Engineer: The target is the single-stranded DNA binding protein Ssb-like OB fold domain-containing protein: MKISELKPGTGNATIELAEVTAIEEPRDVLTRFGKKTRVANATIKDESGEITLSLWGDDINRIAIGDKIKIENGWVSEFRGSPQISAGKYGKITKVE

The starting antibody Fv, with heavy (HC) and light (LC) chains, is: VH: QVQLQQSGAELVKPGASVKLSCKASGYIFKIYQMYWVKQRPGQGLEWIGEINPNTGKINFNEKFKSKATLTVDKSSSTAYMQLSSLTSEDSAVYYCTRGPRFSYWGQGTLVTVSA VL: DIQMTQSPASLSVSVGETVTITCRASENINNKLAWYQQKQGKSPQLLVYAASNLADGVPSRFSGSGSGTQYSLKINSLQSEDFGSYYCQHNYNKPYTFGGGTKLEIK

Modelled complex:
Amino acid sequence: MKISELKPGTGNATIELAEVTAIEEPRDVLTRFGKKTRVANATIKDESGEITLSLWGDDINRIAIGDKIKIENGWVSEFRGSPQISAGKYGKITKVE
Amino acid sequence: QVQLQQSGAELVKPGASVKLSCKASGYIFKIYQMYWVKQRPGQGLEWIGEINPNTGKINFNEKFKSKATLTVDKSSSTAYMQLSSLTSEDSAVYYCTRGPRFSYWGQGTLVTVSA
Amino acid sequence: DIQMTQSPASLSVSVGETVTITCRASENINNKLAWYQQKQGKSPQLLVYAASNLADGVPSRFSGSGSGTQYSLKINSLQSEDFGSYYCQHNYNKPYTFGGGTKLEIK
Repeated sequence: MKISELKPGTGNATIELAEVTAIEEPRDVLTRFGKKTRVANATIKDESGEITLSLWGDDINRIAIGDKIKIENGWVSEFRGSPQISAGKYGKITKVE
Repeated sequence: QVQLQQSGAELVKPGASVKLSCKASGYIFKIYQMYWVKQRPGQGLEWIGEINPNTGKINFNEKFKSKATLTVDKSSSTAYMQLSSLTSEDSAVYYCTRGPRFSYWGQGTLVTVSA
Repeated sequence: DIQMTQSPASLSVSVGETVTITCRASENINNKLAWYQQKQGKSPQLLVYAASNLADGVPSRFSGSGSGTQYSLKINSLQSEDFGSYYCQHNYNKPYTFGGGTKLEIK
């Protein structure tokens, strides 16, 4: 799918190729079970547009600005009127190139 | 803790070149863009350009494209800026700062160009 | 290049007063606007990004506002540690240009 085709509520979302154009500073968050984890919001872009990608846990340490990536089994949610995508525990972010 | 440690002050002659360094620590160097900023005494700030430590891609403010050369050494987590053909207009404090929002700044390097 | 016009150039105020600094862009920058504080002899520090978001650790007495071409930084109940220089900057397109600065001095 192209980034412009992603709508909030899309499950099993796949992006074949996007570039990481920005990565925000990681922040600490608590899960609903009280476990501490980290999240960083990234911006990814393809020829159709851009979307926020939420990076969780170890992905924060391995995904860098300028990487070309593929997303499989992502899910698209909405935050303050804007769609964002995450791989979640069942999805995968892989580097392409 | 994120830290950008810049090299010491430089006193150089007109026409010479100088290479400034910015050693990064407290984060994974390749993840974020590195930027360079100039501040002349009593004047504001100027964005010089940026280098992507992951890909090596560089963007310049056109004003500085023939003046500055940007490089990185991933093994030492260090960014460099070389300034060439120095004139009195290049006398300034030079900062490195880390992306995406210029949240971390080096302490600055004073370059003085004097005959 | 987008020009950033910042006013006032300097301001003398007392502790406890409220200060507003303005920044005008020569064209619409879509809230891609940051504010920085620079104390004498120190590096700049990020205060506000995306026009209105406070950077981590910045006291709530600081606030940013504005849209389009007009932006403001407000400091409520000024503290002694707030004196120094303030700069706006856009990051809408390259080059990322700064305002001319505002020097905030003790009255």

Analyst: All structures and binding outcomes discussed here are computed rather than measured.

Engineer: Numbering sequentially along each chain, what comes of HC I to K at position 31, in CDR-H1, with R to Y at position 101, in CDR-H3?

Analyst: Predicted binding is far weaker than for the starting design. HC I31 nestles against target I23, N61 and A64, and its backbone hydrogen-bonds to that of target I65. HC R101 forms a salt bridge with target E24. The variant has no reliable pose, and either charging a hydrophobic contact or removing the bridge could be responsible.

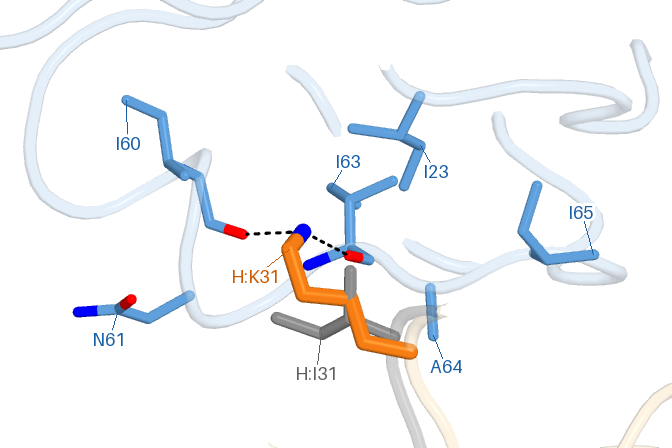
HC I to K at position 31, with the old side chain gray, the new one orange, and target residues including I23, N61 and A64 blue. Only one of the repeated predictions is pictured each time, with dashes for its possible hydrogen bonds; only those that persist from model to model count as bonds in the text.

Engineer: What about HC R to H at position 98, in CDR-H3?

Analyst: It underperforms the running best badly in silico. HC R98 makes a salt bridge to E25 in a target loop, while the histidine variant cannot be placed with confidence. Histidine is shorter and mostly neutral, so it probably cannot maintain that pairing.

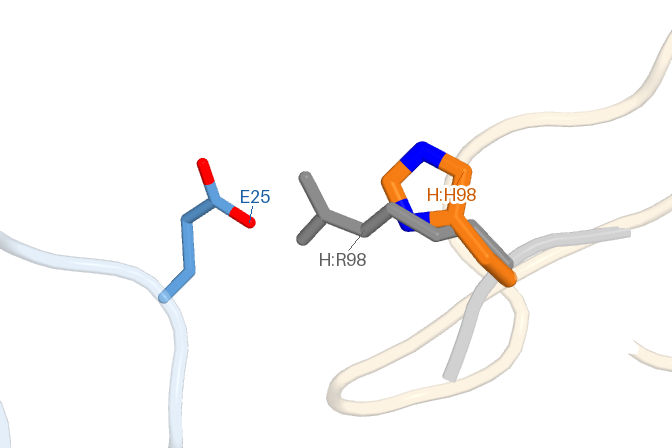
HC R to H at position 98, overlaid on the earlier pose beside target E25.

Engineer: And HC I to F at position 31?

Analyst: That is computed to be highly unfavorable. Isoleucine fits among target I23, N61 and A64, but no dependable arrangement emerges with phenylalanine. Hydrophobicity alone seems insufficient, and the ring may be too bulky for the space.

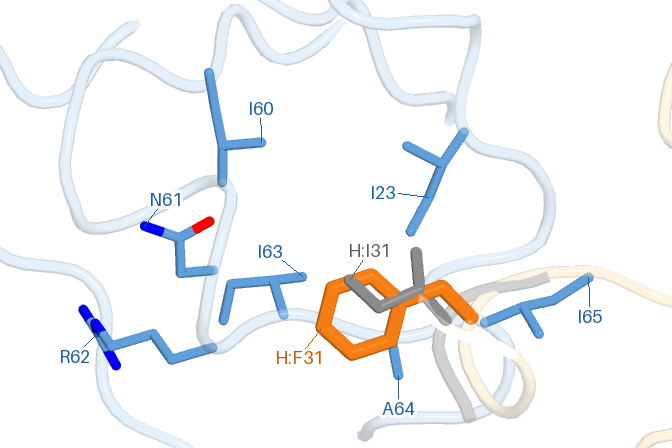
HC I to F at position 31, near target I23, N61, A64 and I65.

Engineer: How does HC N to R at position 54, in CDR-H2, fare with P to W at position 100, in CDR-H3?

Analyst: The variant is far inferior by the score. HC N54 rests against target A64 and hydrogen-bonds to target D67 and the I65 backbone, while HC P100 only grazes target I23 and E24. Both replacements are much larger and might crowd the interface, but the pose is uncertain and their effects cannot be separated.

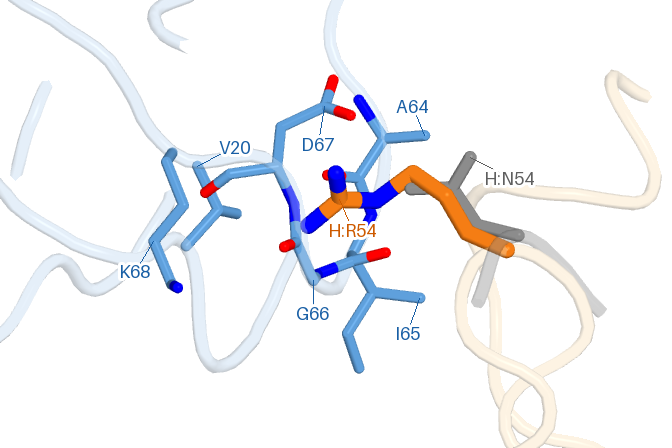
HC N to R at position 54, overlaid on the earlier pose near target A64, I65 and D67.

Engineer: What happens with HC R to S at position 98 plus R to Y at position 101?

Analyst: Predicted binding is much weaker. These arginines pair with target E25 and E24, respectively, and without them no convincing complex is modelled. Neutral side chains presumably leave this acidic loop without the countercharge it prefers.

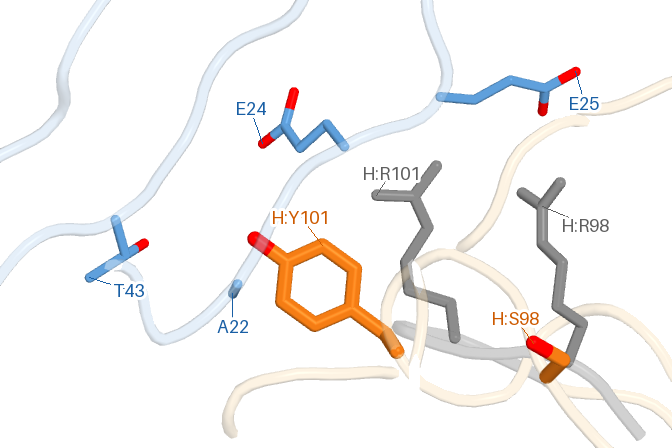
HC R to S at position 98 and R to Y at position 101, near target E24 and E25.

Engineer: How about HC Y to L at position 32, in CDR-H1?

Analyst: In silico, it underperforms by a wide margin. HC Y32 lies against I23 on a target strand, whereas the leucine variant's placement is unresolved. Leucine is hydrophobic too, so the missing feature may be the broad aromatic face.

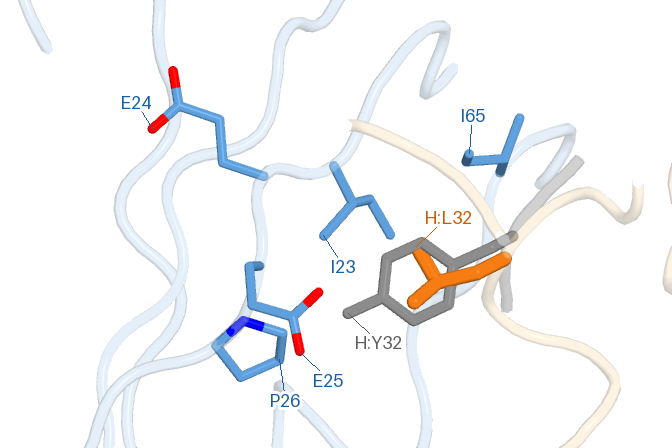
HC Y to L at position 32, near target I23, P26 and I65.

Engineer: What does HC I to V at position 31 do?

Analyst: It is computed to be unfavorable, though less so than phenylalanine. HC V31 keeps the contact with target I23 and the backbone hydrogen bond to I65, but loses the packing against N61 and A64. Valine retains isoleucine's branching with one carbon fewer, so it likely fits while leaving space unfilled.

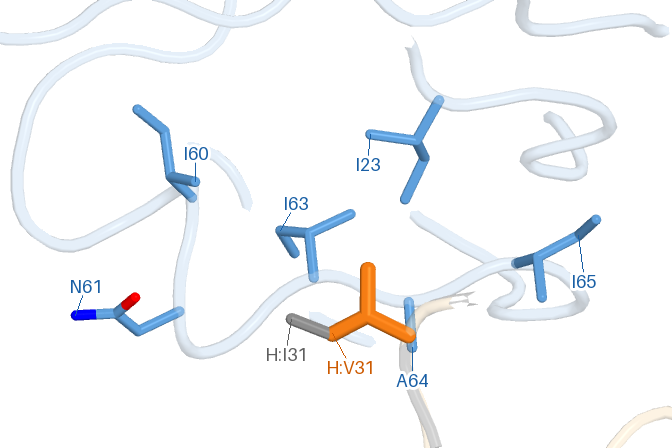
HC I to V at position 31, near target I23, N61, A64 and I65.

Engineer: And HC I to L at position 28, also in CDR-H1?

Analyst: By the score, it is far inferior to the running best. Both side chains lean on N61 in a target helix, so the contacts do not explain the drop.

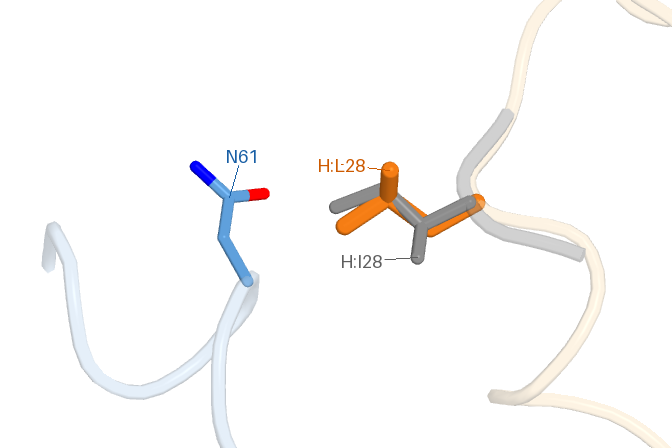
HC I to L at position 28, beside target N61.

Engineer: What is the result of HC N to K at position 54?

Analyst: That edit is computed to be strongly unfavorable. Asparagine's hydrogen bonds to target I65 and D67 give way to a complex with no trustworthy pose. Although lysine could in principle pair with D67, the site appears to prefer a short amide to a long, charged chain.

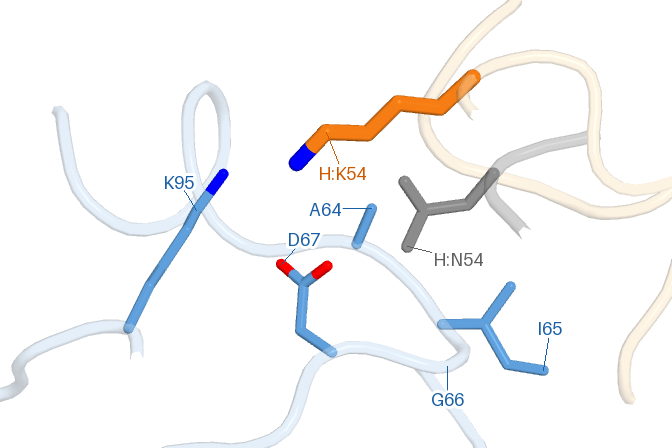
HC N to K at position 54, near target A64, I65, D67 and K95.

Engineer: How do HC N to I at position 54 and R to K at position 101 fare together?

Analyst: They underperform severely in silico, and the binding geometry is uncertain. Isoleucine's side chain cannot reproduce the hydrogen bonds of HC N54. Lysine keeps the charge of HC R101 but may reach target E24 less well. Either edit could account for the loss.

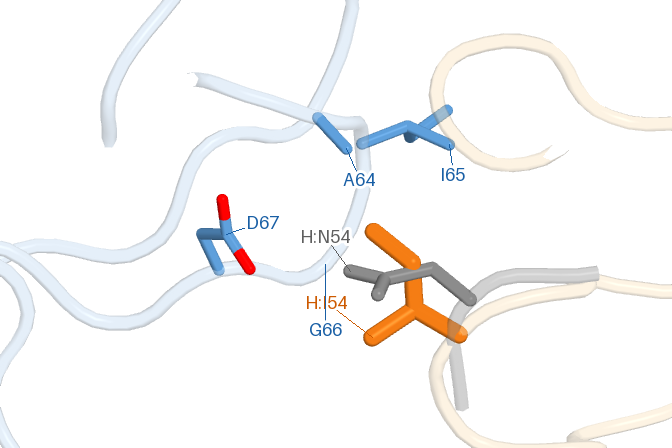
HC N to I at position 54, overlaid on the earlier pose near target A64, I65, G66 and D67.

Engineer: What about HC K to T at position 30, in CDR-H1?

Analyst: Predicted binding is weaker. HC K30 sits against target A64, close to the like charge of target K95. Threonine removes that charge but only brushes A64 and I65, and HC I31 loses its contact with target N61. The lost packing may outweigh any relief from repulsion.

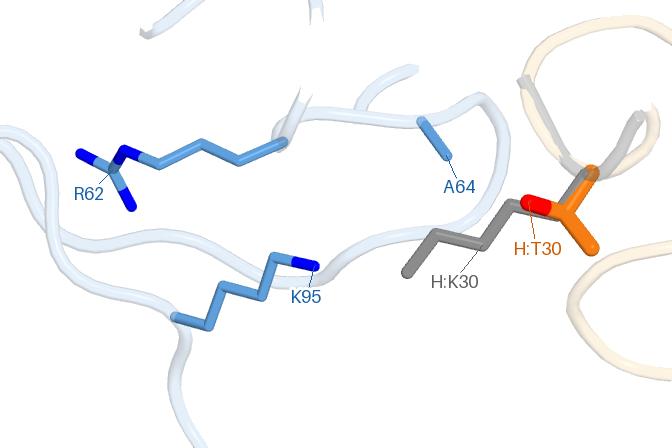
HC K to T at position 30, near target R62, A64 and K95.

Engineer: And HC Y to D at position 32?

Analyst: It is greatly inferior by the score. Tyrosine covers target I23, while the aspartate variant settles into no clear pose. A small, charged group is probably a poor partner for that hydrophobic side chain.

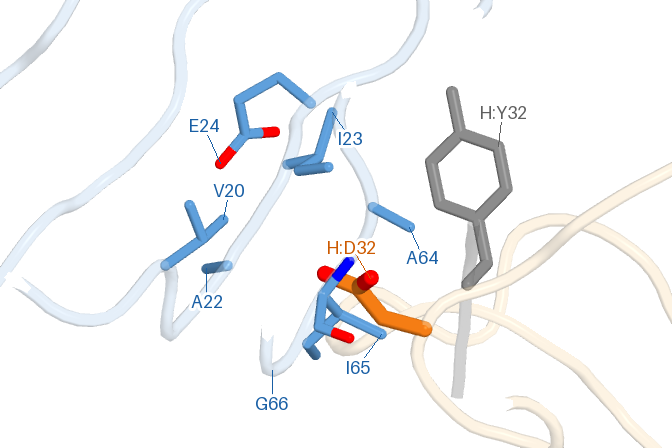
HC Y to D at position 32, overlaid on the earlier pose near target I23, E24 and I65.

Engineer: What comes of HC K to M at position 30 with Y to W at position 32?

Analyst: This variant outperforms the starting design by a wide margin in silico and becomes the running best, so both edits carry forward. HC W32 keeps the contact with target I23, hydrogen-bonds to its backbone and also reaches target P26. The indole offers a larger aromatic face and an NH donor, features that leucine and aspartate lack.

HC M30 only skims target A64 but removes the positive charge near target K95. Meanwhile, HC I31 gives up its packing against target I23 and N61. Tryptophan's new contacts are a plausible source of the gain, but no variant isolates either edit.

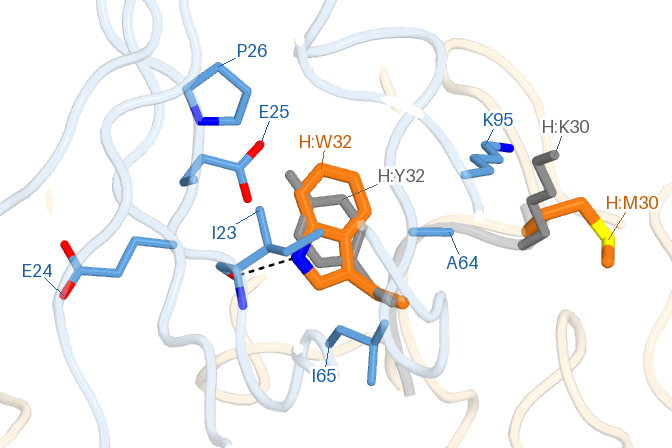
HC K to M at position 30 and Y to W at position 32, near target I23, P26, A64 and K95.

Engineer: From there, how about HC W to S at position 32 with N to I at position 52, in CDR-H2?

Analyst: Predicted binding is far weaker than for the running best, and neither edit is kept. Serine is too small to span target I23 and P26, and isoleucine cannot supply the side-chain hydrogen bond from HC N52 to the target I65 backbone. With no credible pose, either loss may be to blame.

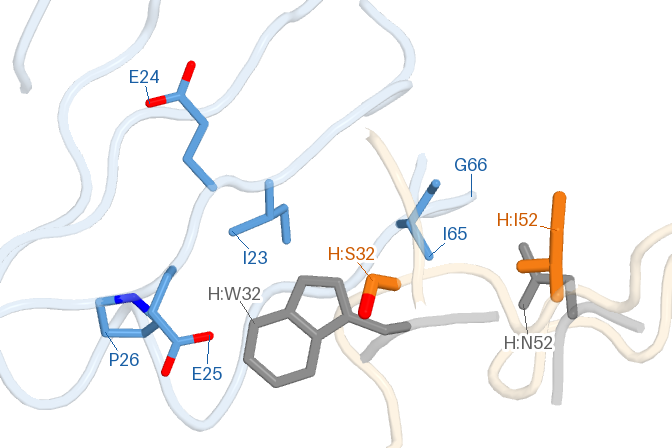
HC W to S at position 32 and N to I at position 52, near target I23, P26 and I65.

Engineer: What does HC I to V at position 28 do?

Analyst: It is computed to be favorable and joins the running best. Valine meets target N61 just as isoleucine does, so the contacts leave the gain unexplained. Given leucine's poor showing, this position may prefer a compact side chain that branches next to the backbone.

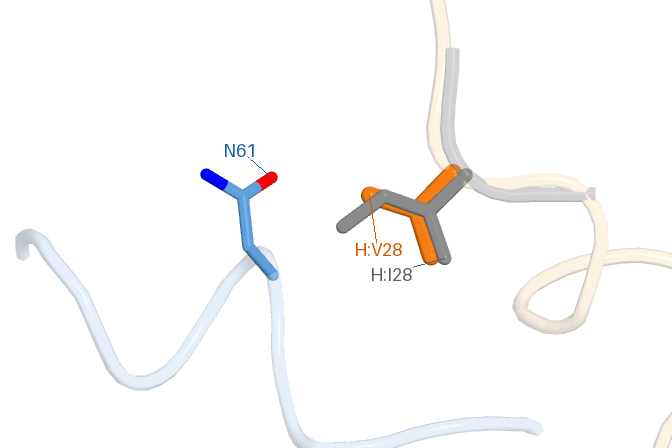
HC I to V at position 28, beside target N61.

Engineer: Which design is best overall?

Analyst: The one carrying HC V28, M30 and W32, with LC unchanged. It is far superior to the start by the score, and its interface is confidently predicted: VH: QVQLQQSGAELVKPGASVKLSCKASGYVFMIWQMYWVKQRPGQGLEWIGEINPNTGKINFNEKFKSKATLTVDKSSSTAYMQLSSLTSEDSAVYYCTRGPRFSYWGQGTLVTVSA VL: DIQMTQSPASLSVSVGETVTITCRASENINNKLAWYQQKQGKSPQLLVYAASNLADGVPSRFSGSGSGTQYSLKINSLQSEDFGSYYCQHNYNKPYTFGGGTKLEIK

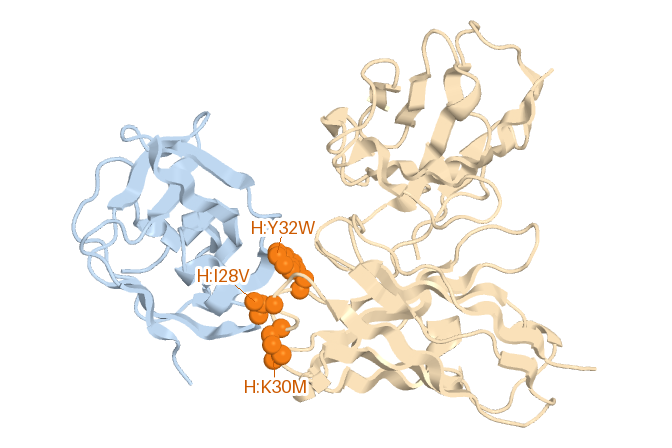
The whole final complex, with the target pale blue, the binder pale orange and side chains that differ from the start as orange spheres.

Engineer: What does this target want from a binder?

Analyst: The predictions favor an interface carried by the HC loops. In CDR-H1, they favor a small branched residue at 28 against target N61 and a large aromatic donor at 32 against target I23 and P26, here accompanied by methionine at 30. Isoleucine is the best residue tried at HC 31, where the backbone bonds to target I65.

In CDR-H2, they favor keeping the short amides of HC N52 and N54 for the target I65 backbone, with N54 also engaging target D67. In CDR-H3, they favor HC R98 and R101 opposite target E25 and E24. The evidence is less direct for HC 52 and 101, which change only alongside other edits. HC Q33, T55 and P100 add packing against target I65, G66 and E24, respectively.

The predictions disfavor neutralizing those arginines, losing the ring at HC 32, enlarging or trimming HC 31, placing long, positive side chains at HC 54, and using leucine at HC 28 or threonine at HC 30.